# Substitutions in a nanobody directed at an acylphosphatase

The target is an acylphosphatase from Methanocorpusculaceae. The site comprises one face of a helix, a neighbouring strand and nearby loops.

Target sequence: MEKTMEILFSGKVQKVGFRAYVRNAASSLGLCGEVENLADGRVRAVVTGDEAVIEKFISLTYNCPRAVIRKISAEDYVFTEFSNFIVKRE

Starting nanobody (VHH) sequence: QVQLVESGGGLVQAGGSLRLSCAASGYVSSILVRGWFRQAPGKEREGVAAMLLADGETLYADSVKGRFTISRDKGKNTVYLQMDSLKPEDTATYYCAALERIRKGIFEFQWGQGTQVTVSS

A model of the two together, with the target as the first chain:
């Protein structure tokens, strides 16, 4: 069953191409949602899909070449339908 | 938390080979990804190779495809980086890294201390 997760990435994750990498990784797995930079330096993604596919998505973010992730948190979020995966602008 | 220890670095001439090892111990839950980053003096750390442990999928930086191979020993907590056809631009400190699930919904990156690889012309 599909669910929506809010995922927060901490570390060197802004200004390193990470949001584009996240969109590409999510899209490659057929996941929909959105990703944005937060004012506190974290990156936030809201992702809808199968829980196992969302975990693989999290694993793929490891490989962003210029990012240095320290921590990832993933929490249940209110179910949200998305038509694609977008990068939100500030 | 997982503890990672690299070994196998050294000095090698261009065209040569080295194999790096990364032993893991002390982890509290599952590890999702094992892999390697590198950092040359004056440059930013960059990803080199990764293995997604659930299905064994491997990912490589374009600069090392065809020359480097990540692998693991079944039944052991050791991941390897075989580096062939080495070039002077591969000179860097190599770090193993892991994405560890600390608990449900919480994942942390863990890093080794690094091993030096120097490729002379």
């Amino acid at each position: 069953m599909e669910k929506t997760m809010e995922i927060l990435f901490s570390g060197k994750v802004q200004k390193v191409g990470f949001r584009a990498y996240v969109r590409n990784a999510a899209s490659s797995l057929g996941l929909c949602g959105e990703v944005e930079n937060l004012a506190d330096g974290r990156v936030r993604a809201v992702v809808t899909g199968d829980e196992a596919v969302i975990e693989k998505f999290i694993s793929l973010t490891y490989n962003c070449p210029r990012a240095v992730i320290r921590k990832i948190s993933a929490e249940d979020y209110v179910f949200t339908e998305f038509s694609n995966f977008i990068v939100k602008r500030e | 938390q997982v503890q990672l220890v690299e070994s196998g670095g050294g000095l090698v001439q261009a065209g040569g080979s080295l194999r790096l090892s990364c032993a893991a111990s002390g982890y509290v839950s599952s590890i999702l990804v094992r892999g390697w980053f590198r950092q040359a003096p004056g440059k930013e750390r960059e990803g080199v190779a990764a293995m997604l442990l659930a299905d064994g999928e491997t990912l490589y930086a374009d600069s090392v495809k065809g020359r480097f191979t990540i692998s693991r020993d079944k039944g052991k907590n050791t991941v390897y980086l075989q580096m062939d056809s080495l070039k002077p631009e591969d000179t860097a400190t190599y770090y193993c890294a892991a994405l560890e699930r600390i608990r449900k919904g919480i994942f942390e990156f863990q890093w080794g201390q690094g091993t030096q690889v120097t490729v002379s012309s």

All structures and binding outcomes here are computed, and none is measured. Numbering is sequential along each chain and follows no antibody scheme. Each candidate is built from and compared with the template, the best design so far.

## 1. L99W

Under L99W, the interface is predicted to become much weaker. In CDR3, L99 rests against target Y62 and I72, bridging helix and strand. With tryptophan, no reliable complex is modelled, possibly because the indole is too large.

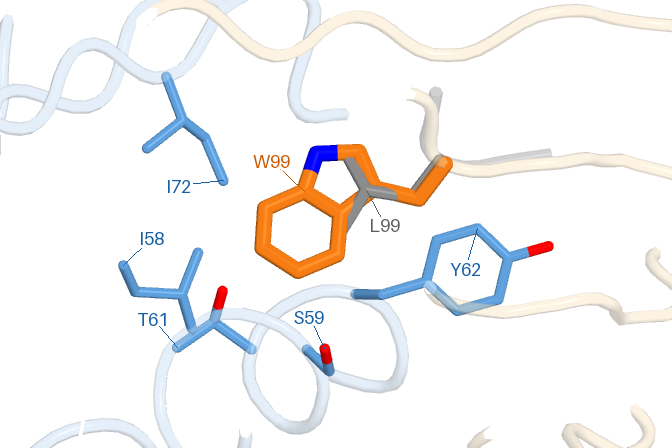
L99W near target I58, Y62 and I72, with the old side chain gray, the new one orange and target residues blue. The close-ups each come from a single predicted structure, whose polar contacts are dashed; the description keeps to bonds found in a majority of the models.

## 2. L99N

Following L99N, the target is predicted to be bound far worse than by the template. The placement of the nanobody is again uncertain. Asparagine is near leucine in size but polar, so the space beside target Y62 and I72 appears to need hydrophobicity as well as fit.

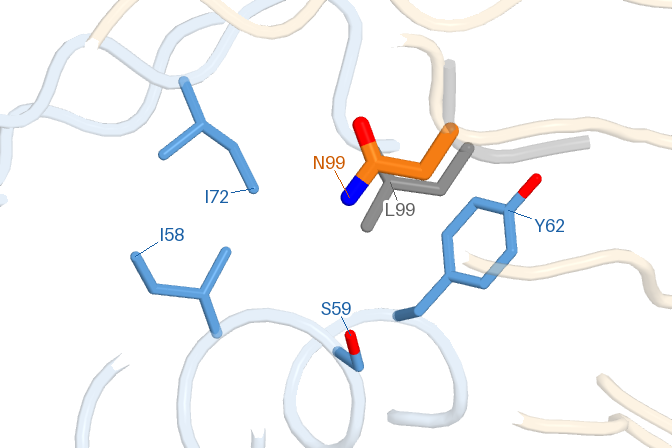
L99N near target I58, S59, Y62 and I72.

## 3. E57Q/F107Y

Predicted binding after E57Q/F107Y is better than that of the template, and both substitutions are retained. In CDR2, Q57 replaces a salt bridge to target K56 with a hydrogen bond. In CDR3, Y107 preserves the phenylalanine's contacts with target I58 and I72, including backbone pairing with I72, and now also touches and hydrogen-bonds to E55. A hydroxyl suits this acidic edge of a hydrophobic patch, but neither substitution can be credited alone.

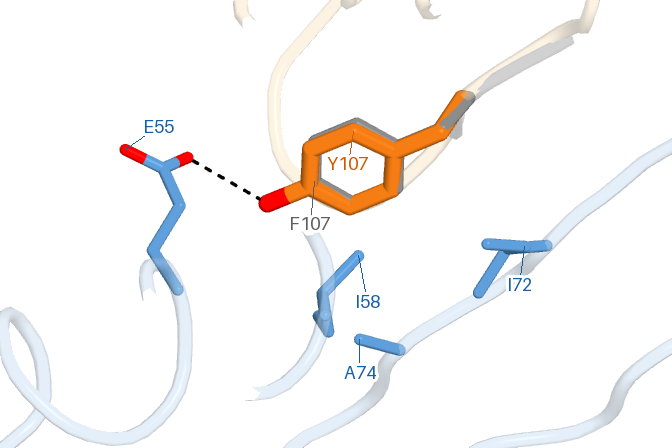
F107Y beside target E55, I58, I72 and A74.

## 4. L52I

Modelled binding improves with L52I, which joins the template. Both side chains at this CDR2 position lie against target K56, S59 and L60. The contacts do not explain the gain, although the β-branched isomer may fit the helix surface more closely.

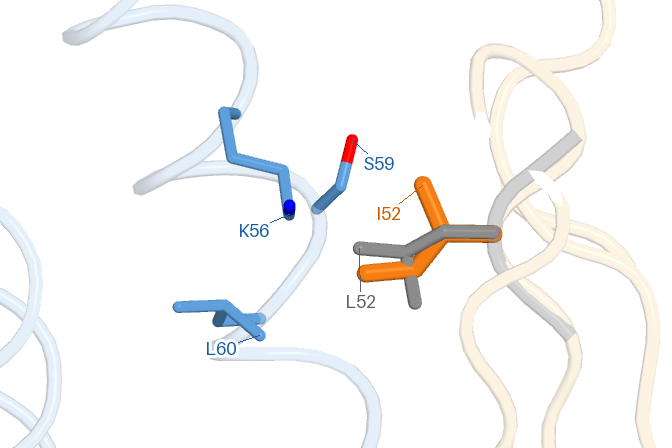
L52I beside target K56, S59 and L60.

## 5. F109L

Under F109L, the interface is expected to become neither stronger nor weaker, and the template stands. Leucine at this CDR3 position maintains contact with target Y62 and I69 and the backbone hydrogen bond to R70. The aromatic ring thus seems dispensable.

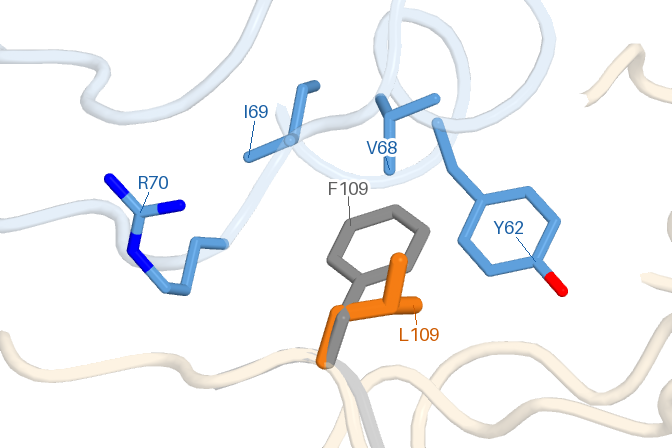
F109L near target Y62, V68, I69 and R70.

## 6. I52Y

Following I52Y, the target is predicted to be bound much less well. Tyrosine still touches target S59 and L60 and adds a hydrogen bond to N63, but leaves K56. Binder Q57 also loses its bond to K56, and L99 its contact with I72. The large ring probably displaces the nanobody along the helix.

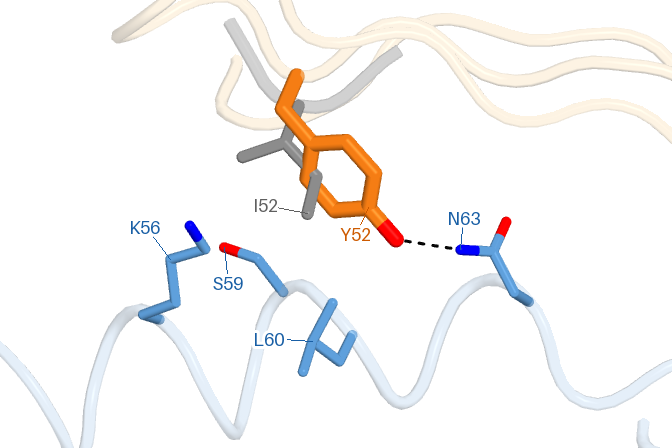
I52Y near target K56, S59, L60 and N63.

## 7. R34M

Computed binding after R34M is better than that of the template, and M34 is carried forward. This CDR1 residue only grazes target Y62, whether arginine or methionine, so direct contacts offer no explanation. Removing the charge may help the nanobody's own packing beside the interface.

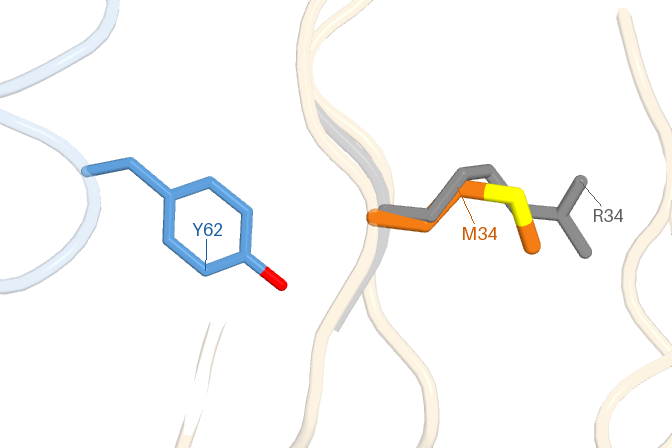
R34M with target Y62.

## 8. A50M

Predicted binding is reduced by A50M, which is not kept. In CDR2, A50 abuts target Y62, and methionine extends that contact to N63. The extra reach brings no benefit, perhaps because the longer chain crowds the space around Y62.

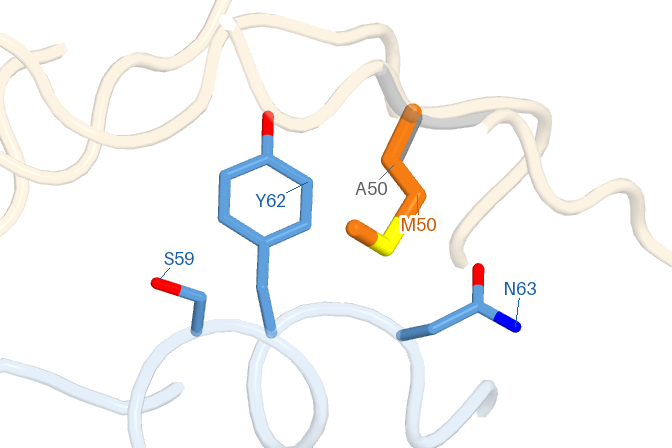
A50M near target S59, Y62 and N63.

## 9. F109Y

Under F109Y, the modelled interface becomes much weaker. Contacts with target Y62, I69 and the R70 backbone persist and do not account for the loss. One possibility is that the hydroxyl, held at the tip of a rigid ring, is buried without room or a partner.

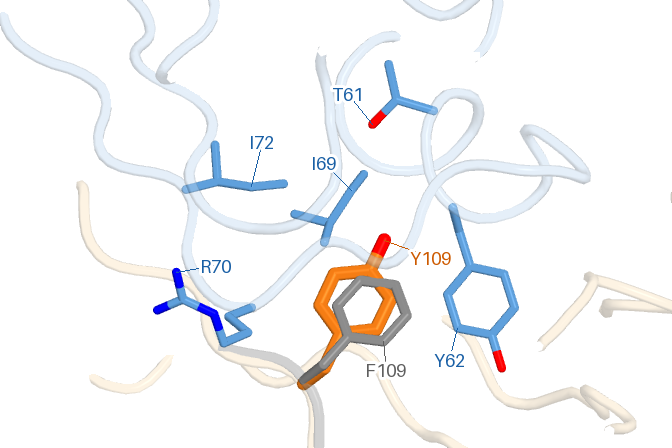
F109Y near target T61, Y62, I69, R70 and I72.

## 10. F109S

Following F109S, the target is expected to be bound about as well as by the template, which retains F109. Serine preserves backbone pairing with target R70 and hydrogen-bonds to Y62 and the I69 backbone. Binder G35, F37 and A50 disengage from Y62, while A50 meets N63 and the A98 backbone bonds to Y62. The new interactions apparently offset those lost.

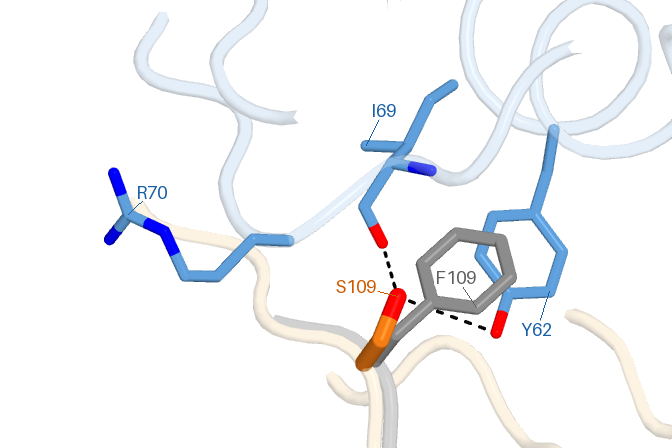
F109S beside target Y62, I69 and R70.

## 11. G35M

Predicted binding after G35M is far worse than that of the template. The backbone of G35, in CDR1, hydrogen-bonds to target Y62. Methionine trades this for a side-chain contact, and binder F37 and A97 both lose hold of Y62. Glycine probably leaves the room that the target ring needs.

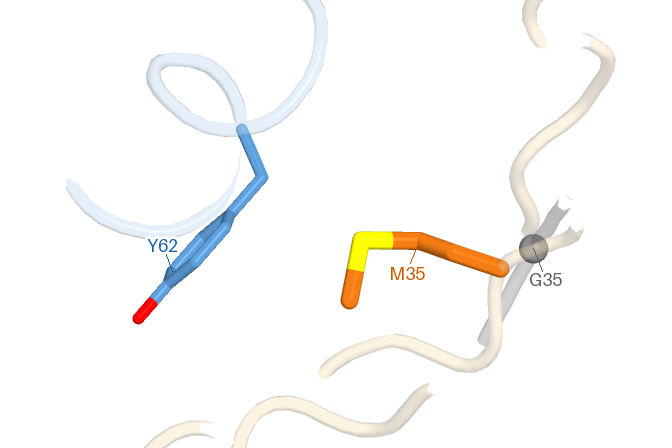
G35M with target Y62.

## 12. Y107H

Computed binding declines with Y107H, so tyrosine stays. Histidine keeps the backbone hydrogen bond to target I72 but gives up the bond to E55 and the packing against E55, I58 and I72. The smaller, more polar ring seems unable to cover this patch.

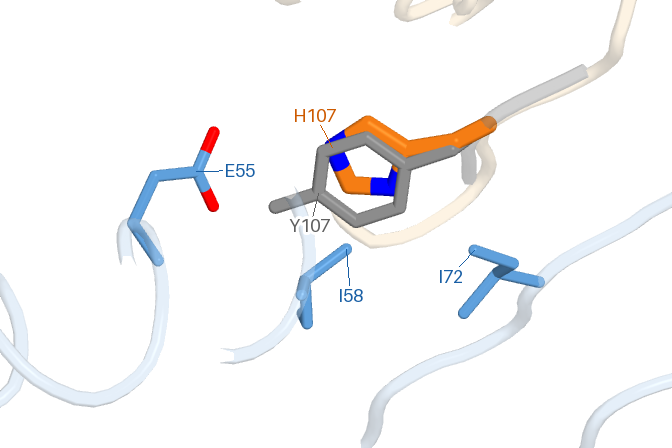
Y107H near target E55, I58 and I72.

## 13. D55S/A97L

Under D55S/A97L, the interface is predicted to weaken greatly. In CDR2, S55 forfeits the aspartate's salt bridge to target K56, and binder I52 also loses contact with that lysine. In CDR3, L97 retains the alanine's packing and backbone bond to target Y62, but binder F37 no longer touches the ring. Lost charge pairing, added bulk or both could be responsible.

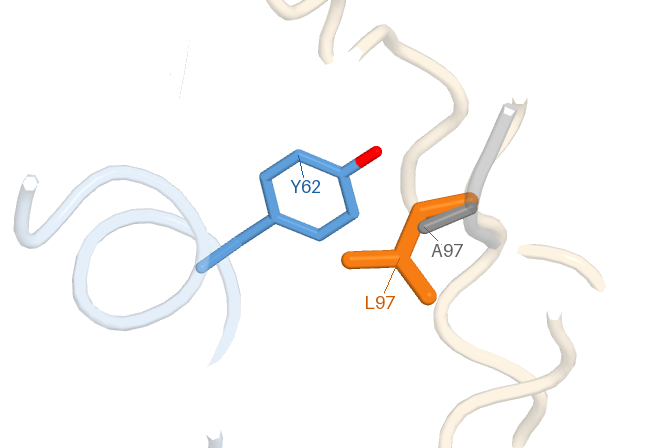
A97L with target Y62.

## 14. M34R/R101P

Following M34R/R101P, the target is predicted to be bound far worse. R34, still only brushing target Y62, undoes the favorable substitution of candidate 7. In CDR3, P101 removes the salt bridge to target E55, and binder Y107 loses E55 as well. Proline may also distort the loop, but its share of the loss is not isolated.

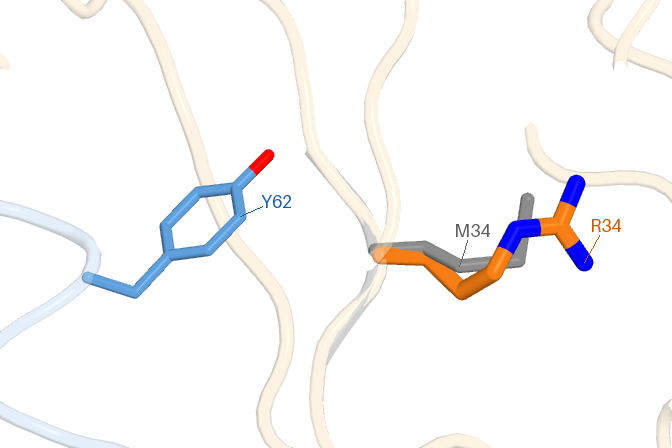
M34R with target Y62.

## 15. R103V/F109L

Modelled binding after R103V/F109L is on par with that of the template, and neither substitution is adopted. CDR3 position 103 makes no lasting target contact as arginine or valine, while L109 again preserves contacts with target Y62, I69 and R70. Since F109L was neutral in candidate 5, R103V probably matters little.

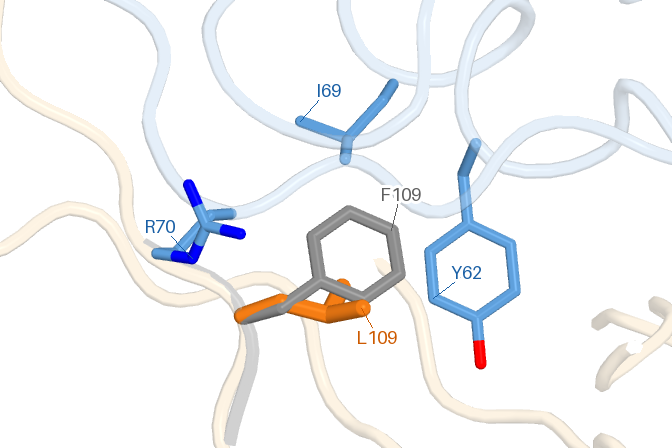
F109L beside target Y62, I69 and R70.

## 16. F109N

Predicted binding is essentially unchanged by F109N, and the template stands. Like serine, asparagine hydrogen-bonds to target Y62 and the I69 backbone and remains paired with R70. Binder G35 and A97 lose their backbone bonds to Y62, and A50 loses its contact, so gains and losses again seem to balance.

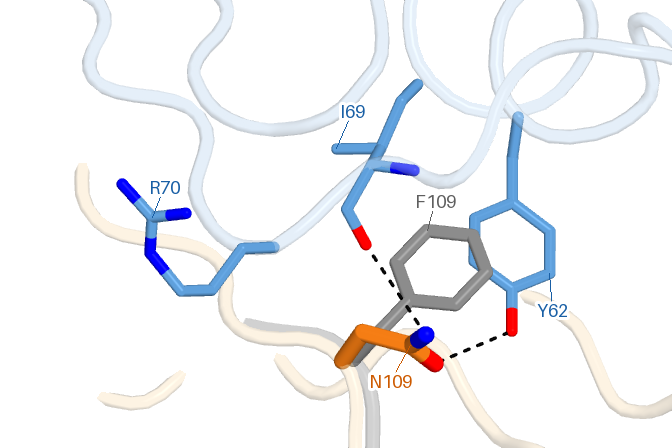
F109N beside target Y62, I69 and R70.

## Final design and preferences of the target

The best design is candidate 7, which carries R34M/L52I/E57Q/F107Y. Its interface is modelled with confidence, and its predicted binding is far better than that of the starting nanobody.

Final sequence: QVQLVESGGGLVQAGGSLRLSCAASGYVSSILVMGWFRQAPGKEREGVAAMILADGQTLYADSVKGRFTISRDKGKNTVYLQMDSLKPEDTATYYCAALERIRKGIYEFQWGQGTQVTVSS

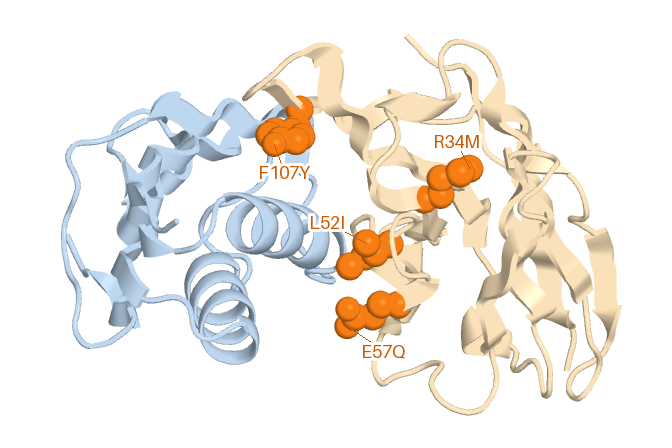
The final complex, with the target pale blue, the binder pale orange and side chains that differ from the start as orange spheres.

The predictions favor a close-fitting pocket around target Y62, lined by binder V33, G35, F37, A50, A97, L99 and F109. They favor small residues at binder positions 35 and 50, and possibly 97, with leucine at 99 over a bulky or polar replacement. Beside the pocket, methionine is preferred to arginine at 34.

Along the target strand, the models pair the backbones of binder residues 105, 107 and 109 with A74, I72 and R70. Position 107 favors a ring that covers target I58 and I72, with tyrosine also reaching E55. Position 109 accepts phenylalanine, leucine, serine or asparagine, but tyrosine is strongly disfavored there.

On the target helix, the predictions favor compact isoleucine at binder position 52, against K56, S59 and L60, and disfavor tyrosine. They also support keeping binder D55 opposite K56 and R101 opposite E55, although each was removed only alongside another substitution. Added bulk around Y62 and the helix face is the main thing to avoid, even where it creates a new contact.